Q: The target is an HTH lysR-type domain-containing protein from Pararhodobacter oceanensis.

Its sequence is: MNDAQRDYDIARLRTFVAIVKTGDLQAAAEQLKTSHAQVSVRLRSLEDHWGVELFKRTPSGMILTAAGAALLPKARAILAESNPNPIRKRHDPGG

The starting binder, a nanobody numbered sequentially along its chain, is: QVQLQESGGGLVQAGGSLRLSCAASEHTSSRGIGGWFRQAPGKEREFVAAIRWSDGSTYYADSVKGRFTISRDNAKRTQYLQMSSLKPEDTAVYYCAAGEVPVFSDETGAYDYWGQGTQVTVSS

Modelled complex:
């Protein structure tokens, strides 16, 4: 996997998690500081890549599918490993 | 640590009603969801209903639509399941659940906290 593919994969996972954390595509777009169209494209790309639906769209909103629920903890783990957001200094072997 | 405590289970005749309550020991995410699942003997735990804490939106399993109503009281950190027109096939242990994210799901993996369950028995 090259750097461009890894960055695209991370962006798609961030998009998935943002939809989960906000509950809808527009709010996810605002959180990610991108367009609704970009969020839709990234979500569809991720679903096509895995060959599954991650959400069902209903009149009541987005519903996380079984595949989506299975992906969520993995996506969070991948993103935490790739994102050094917490500035926690560890001076001993926990580093 | 969040602890969820169900109450209100019991024995009821078919056609009757019952109200379950679930109180949280601490604040859960204000943007999360509450849910109810149930498990009959020998079956997998199945989704019943969910509510988004922030706006009160609801999502129901098809088997309970029109008979069950989920609601919440933010001030009391409590969610409720009003069950009406009960049938013997509604007999199960009912579990309260809470998820930290606002997206609905009918899958147990989307929920972060669980109660110990309360028995509901519907006699014919």
């Amino acid at each position: 996997m090259n750097d461009a593919q890894r960055d695209y994969d991370i962006a798609r996972l961030r998009t998935f998690v943002a939809i989960v954390k906000t509950g809808d595509l527009q709010a996810a777009a605002e959180q990610l500081k991108t367009s609704h169209a970009q969020v839709s494209v990234r979500l569809r790309s991720l679903e096509d890549h895995w060959g599954v639906e991650l959400f069902k769209r209903t009149p009541s909103g987005m519903i996380l599918t079984a595949a989506g629920a299975a992906l969520l903890p993995k996506a969070r783990a991948i993103l935490a490993e790739s994102n050094p957001n917490p500035i926690r200094k560890r001076h001993d072997p926990g580093g | 640590q969040v602890q969820l405590q169900e109450s209100g289970g019991g024995l009821v005749q078919a056609g009757g009603s019952l109200r379950l309550s679930c109180a949280a020991s601490e604040h859960t995410s204000s943007r999360g969801i509450g849910g109810w699942f149930r498990q009959a003997p020998g079956k997998e735990r199945e989704f019943v209903a969910a509510i988004r804490w922030s706006d009160g939106s609801t999502y129901y399993a098809d088997s309970v639509k029109g008979r069950f109503t989920i609601s919440r009281d933010n001030a009391k950190r409590t969610q409720y399941l009003q069950m009406s027109s009960l049938k013997p096939e509604d007999t199960a242990v009912y579990y309260c659940a809470a998820g930290e994210v606002p997206v609905f799901s009918d899958e147990t993996g989307a929920y972060d906290y669980w109660g110990q369950g309360t028995q509901v028995t519907v006699s014919s």

A: Every structure and every change in binding described here is a computed prediction, and none is a measurement.

Q: The first step is S105N in the binder's CDR3. S105 rests against target L64 and hydrogen-bonds to its backbone. Is binding predicted to get better or worse?

A: Worse, most likely, so the starting design remains the running best. The variant has no reliable modelled placement on the target. Asparagine can also form hydrogen bonds, but its larger amide may not fit where the serine hydroxyl sits.

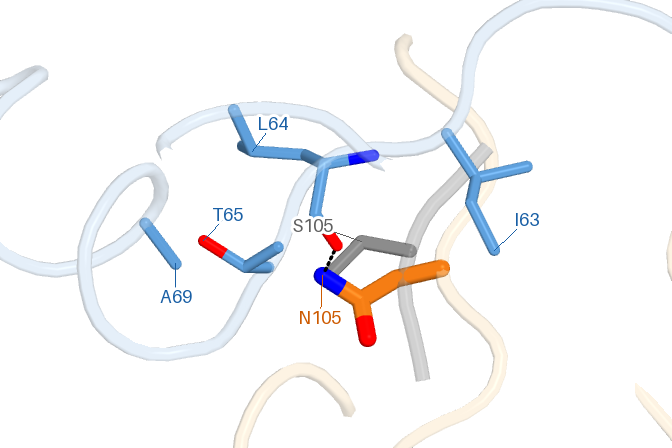
S105N is shown near target I63, L64, T65 and A69, with the old side chain gray, the new one orange and target residues blue. In every panel, a dashed line is a polar contact in that particular model; the description keeps to bonds found in a majority of the models.

Q: In CDR3, V101 touches target V20, while P102 lies against V20, K21 and T22 on a target helix. What would you expect from V101T/P102T?

A: Expect roughly unchanged binding, so neither substitution is kept. T101 still touches V20. T102 hydrogen-bonds to the backbones of V20 and K21 and contacts target T22 and G23. Binder V103 picks up target I63, but binder D106 loses its salt bridge to target K56. The gains and losses may cancel.

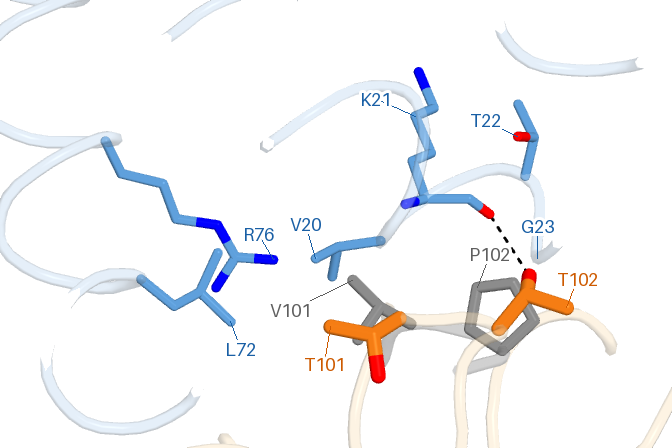
V101T/P102T is shown with target V20, K21, T22 and G23.

Q: Could S105Y, replacing the serine that bonds to the target's L64 backbone, boost affinity?

A: No, it is predicted to reduce binding, and serine stays. No dependable bound arrangement emerges. Tyrosine has a hydroxyl too, but carries it on a bulky ring, probably too far out to stand in for serine's.

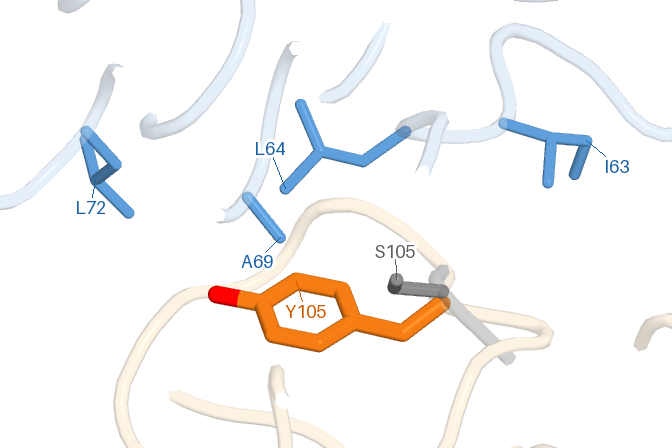
S105Y is shown with target I63, L64, A69 and L72.

Q: Y59 in CDR2 touches target I63, and V103 in CDR3 touches target V20 and L64. Can you tell me whether binding improves or worsens with the Y59L/V103Y variant?

A: It worsens, by the prediction, and the pair is dropped. The binder cannot be placed with confidence. Tyrosine may be too large for valine's hydrophobic niche, but with both positions changed, neither can be blamed alone.

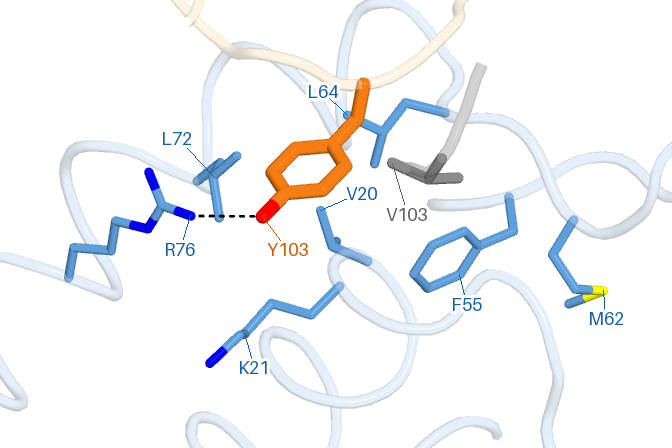
V103Y is shown with target V20, F55, M62 and L64.

Q: What would you expect from S105R/E107S? S105 bonds to target L64, and E107, also in CDR3, lies against A66 and A69 on a target helix.

A: Expect weaker binding, so the running best stands. The modelled complex is too uncertain to read contacts from. A long, charged arginine could crowd the serine's site, though shortening E107 may also cost something.

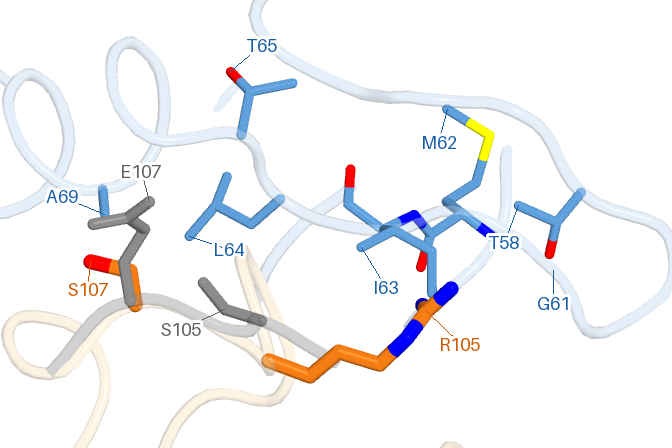
S105R/E107S is laid onto the earlier design's pose, near target M62, I63, L64, T65 and A69.

Q: Could P102A strengthen binding? That proline sits against target V20, K21 and T22.

A: Yes, it is predicted to boost binding, and it becomes the running best. A102 keeps the T22 contact and forms a main-chain hydrogen bond with V20. Proline lacks a backbone NH, so replacing it plausibly lets the loop bond to the end of this helix. The gain comes although binder V103 loses target L64 and binder D106 loses its bridge to target K56. Threonine makes the same bond in V101T/P102T without a net gain, so the bond may not be the whole explanation.

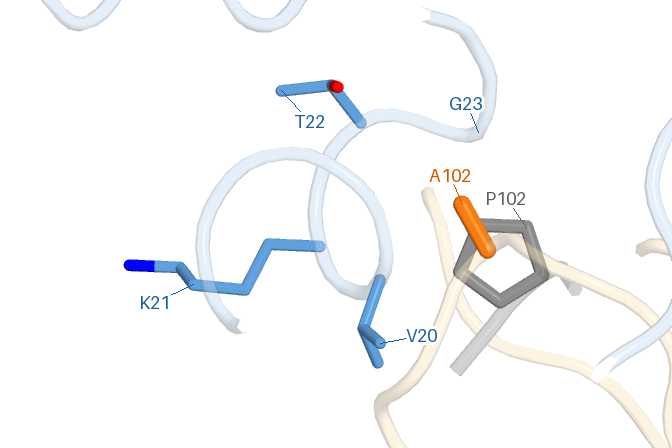
P102A is shown with target V20, K21, T22 and G23.

Q: On that design, the next step is A110I in CDR3, where alanine only grazes target L64 and A69. Does binding get better or worse?

A: Better, the prediction says, and A110I joins P102A in the running best. I110 itself only brushes target L64 and L72. Elsewhere, binder Y59 reaches target S60, binder V101 reaches target K21, and binder A102 adds a main-chain bond to K21, while binder D112 loses a salt bridge to target R76. Isoleucine's own contacts explain little, so it may help by adjusting how the loop sits.

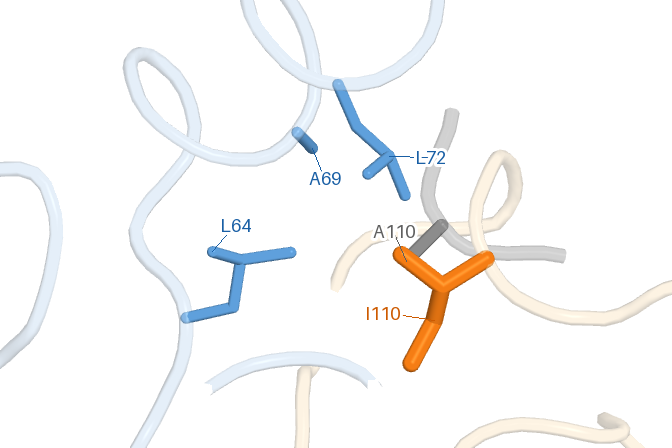
A110I is shown with target L64, A69 and L72.

Q: Binder S105 still bonds to the backbone of target L64. What would you expect from S105H?

A: Expect weaker binding, so it is not kept. Histidine preserves that hydrogen bond and presses against target L64 and A69, but binder E107 loses its contact with A69. The ring may be displacing its neighbour, so that extra contact at one residue comes at the interface's expense.

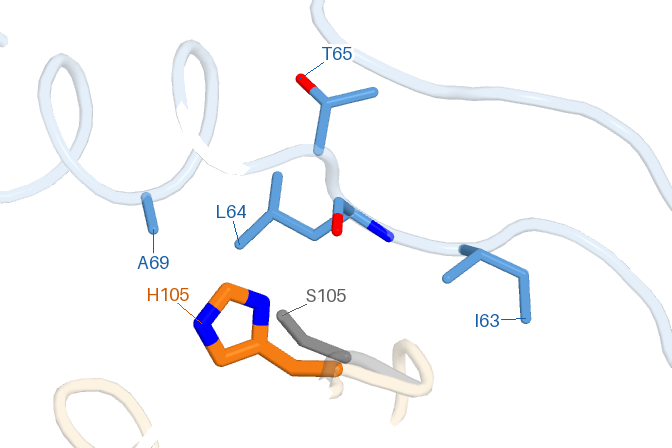
S105H is shown with target I63, L64, T65 and A69.

Q: R52 in CDR2 makes only glancing contact with G23 in a target loop. Could R52L raise affinity?

A: No, predicted binding falls, and arginine stays. L52 has no lasting contact with the target. Binder I110 gains target A69, but binder Y59 leaves target S60, and both the V101 contact and the A102 bond to target K21 disappear. Arginine may therefore help position the binding loops despite touching so little.

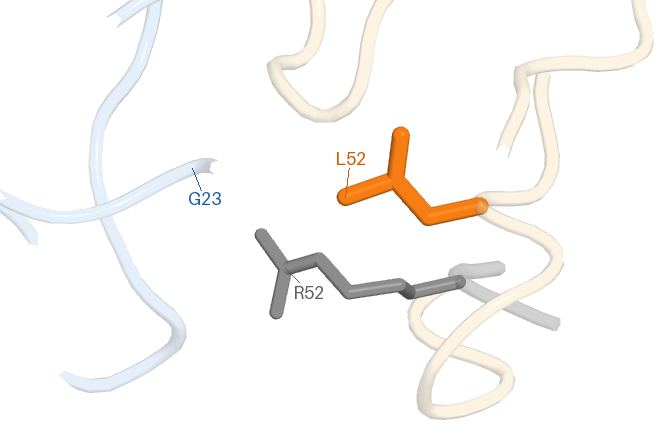
R52L is shown with target G23.

Q: With S105W in place of the serine bonded to target L64, is binding better or worse?

A: Far worse, according to the prediction, and the running best is unchanged. No convincing docked position is found. Tryptophan is the largest side chain, and the result fits the idea that space beside this target strand is tight.

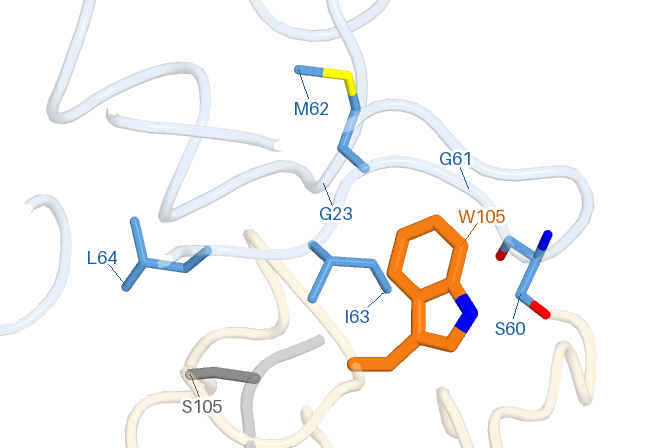
S105W is laid onto the earlier design's pose, near target G23, S60, G61, M62, I63 and L64.

Q: What would you expect from A102K/S105T? A102 has main-chain bonds to target V20 and K21 and touches T22, while S105 bonds to target L64.

A: Expect stronger binding, and both substitutions enter the running best. K102 keeps alanine's interactions and also lies against K21, while T105 retains the bond to L64. Binder V103 gains target I63 and binder I110 settles against target L64 and A69, though binder V101 loses K21. Lysine's long aliphatic stem may add useful surface, and threonine keeps a hydroxyl close to the backbone, as serine does. Neither can be credited separately.

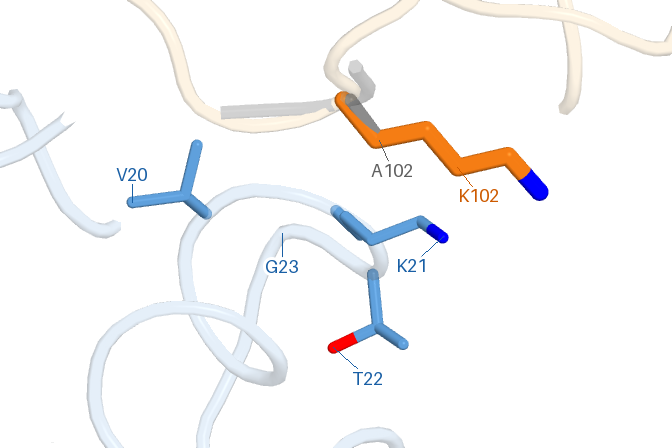
A102K is shown with target V20, K21, T22 and G23.

Q: Neither G99 nor D106 in CDR3 now touches the target consistently. Could G99A/D106T boost binding?

A: No, predicted binding stays about level, and the pair is left behind. Neither new residue engages the target steadily. Binder V103 trades target I63 and L64 for G23, and binder T105 touches L64 but no longer hydrogen-bonds to it. These shifts do not make clear why the outcome changes so little.

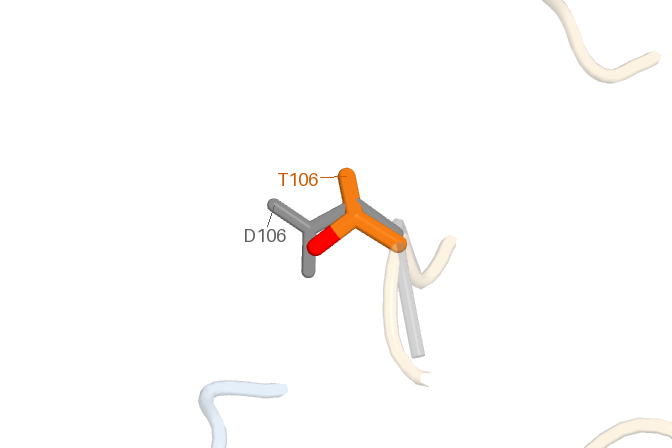
D106T is shown with no target residue close enough to be drawn.

Q: T105 holds the hydrogen bond to target L64 in the running best. Does the T105Q variant fare worse or better against the target?

A: Far worse, as modelled, so threonine stays. The binder shifts on the target, and Q105 lies against target R57 instead. Binder K102, V103 and E107 lose their packing against target K21, I63 and A69, respectively. Polarity alone seems insufficient here, since glutamine probably reaches too far to reproduce the short hydroxyl's bond.

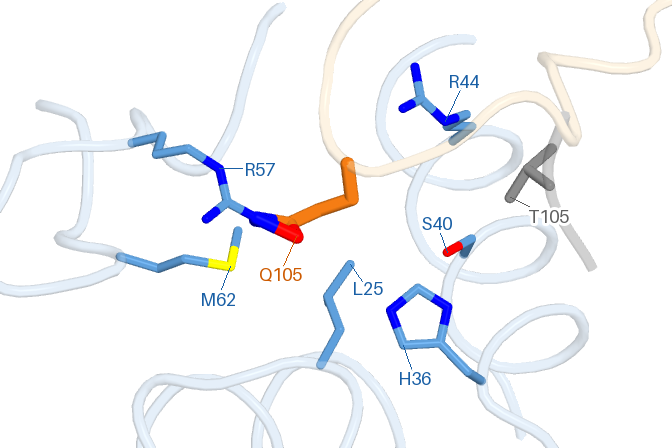
T105Q is shown with the old binder laid onto the new pose, near target L25, H36, S40, R44, R57 and M62.

Q: Binder V103 now nestles among target V20, F55, M62, I63 and L64, with a main-chain bond to V20. What would you expect from V103P?

A: Expect much weaker binding, so valine is retained. The variant has no trustworthy bound structure. Proline removes the backbone NH and restricts the loop's shape, which could disrupt both the hydrogen bonding and the fit in this hydrophobic pocket.

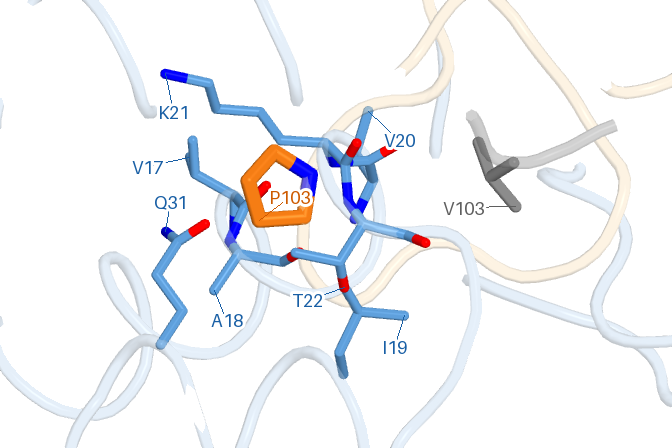
V103P is laid onto the earlier design's pose, near target I19, V20, K21 and T22.

Q: Could Y59F improve affinity? This CDR2 tyrosine leans on target I63.

A: No, binding is predicted to stay about the same, and tyrosine remains. F59 keeps the I63 contact and also touches target S60. That suggests the ring does the work here and the hydroxyl contributes little.

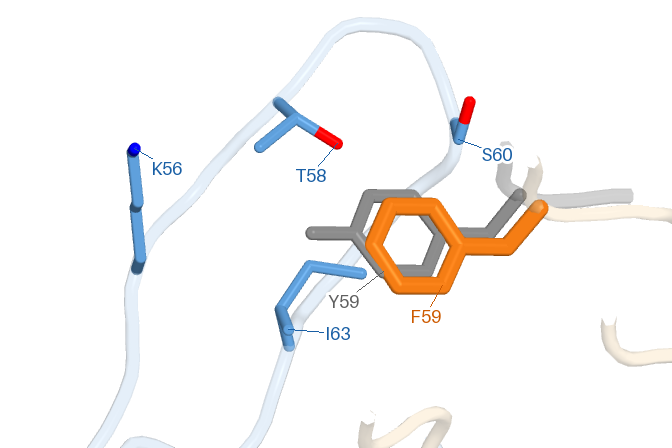
Y59F is shown with target K56, T58, S60 and I63.

Q: V103G changes the valine that bonds to target V20 and sits among V20, F55, M62, I63 and L64. Is binding better or worse?

A: Predicted binding is far worse, and the substitution is dropped. G103 keeps the main-chain bond but loses all the pocket contacts. Binder K102 also loses its bond to V20 and its packing against target K21, although binder V101 gains K21 and binder T105 gains packing against L64. The backbone bond apparently cannot make up for an empty pocket, and glycine may also loosen the loop.

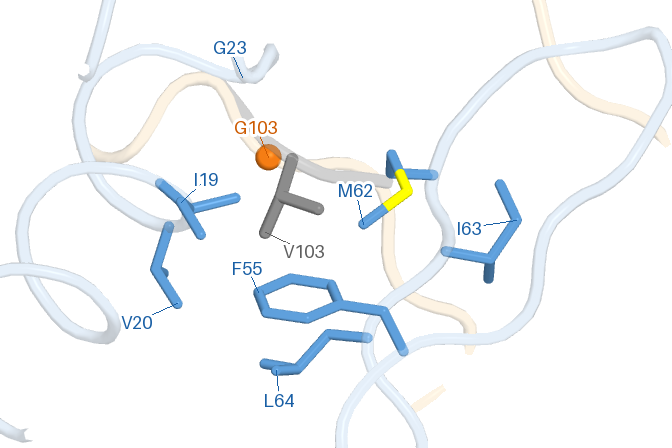
V103G is shown with target V20, F55, M62, I63 and L64.

Q: What would you expect from V101F, where the CDR3 valine touches target V20?

A: Expect roughly unchanged binding, so the running best keeps valine. F101 maintains the V20 contact and extends to target L72 without a clear benefit. Since threonine also preserves the V20 contact, this position seems fairly tolerant.

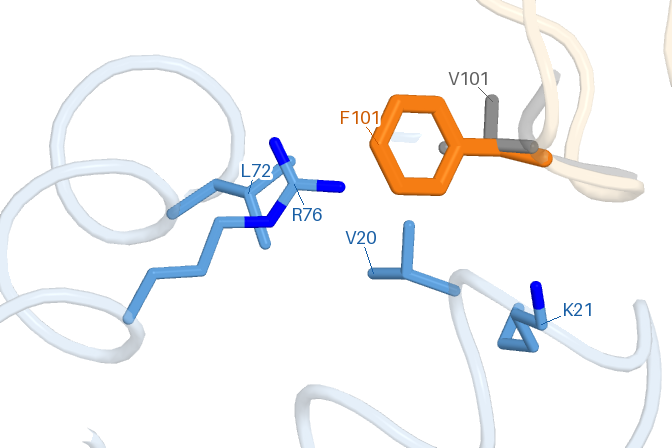
V101F is shown with target V20, K21, L72 and R76.

Q: Which design is best overall?

A: The one carrying P102K/S105T/A110I relative to the start. It is predicted to bind far better than the starting design, with a confidently modelled interface.

Its sequence is: QVQLQESGGGLVQAGGSLRLSCAASEHTSSRGIGGWFRQAPGKEREFVAAIRWSDGSTYYADSVKGRFTISRDNAKRTQYLQMSSLKPEDTAVYYCAAGEVKVFTDETGIYDYWGQGTQVTVSS

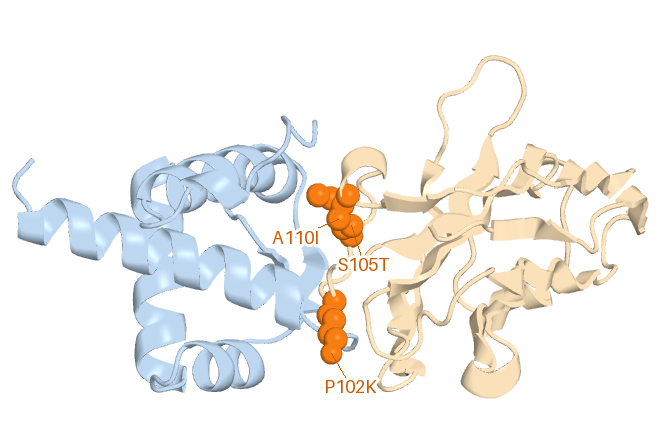
The whole final complex is shown with the target pale blue, the binder pale orange and the side chains that differ from the start as orange spheres.

Q: What does this target want from a binder?

A: The predictions favor a CDR3 whose backbone bonds to both the target's helix end at V20 and K21 and its strand from M62 to L64. Binder K102 and V103 bond to the helix, while F104 bonds to M62 and L64 and lies against I63. Position 102 appears to want a free backbone NH, with alanine and lysine both accommodated. Position 103 favors valine's compact hydrophobic side chain in the pocket, and 105 favors a short hydroxyl side chain, serine or threonine, directed at the L64 backbone.

Around that core, the favored binder has isoleucine at 110 against target L64 and A69, and an aromatic ring at 59 against target I63. It retains E107 beside target A66 and A69, and keeps R52 despite its slight contact, while position 101 allows more variety. The predictions argue against proline at 102 or 103, against emptying the pocket with glycine at 103, and against side chains larger than threonine at 105.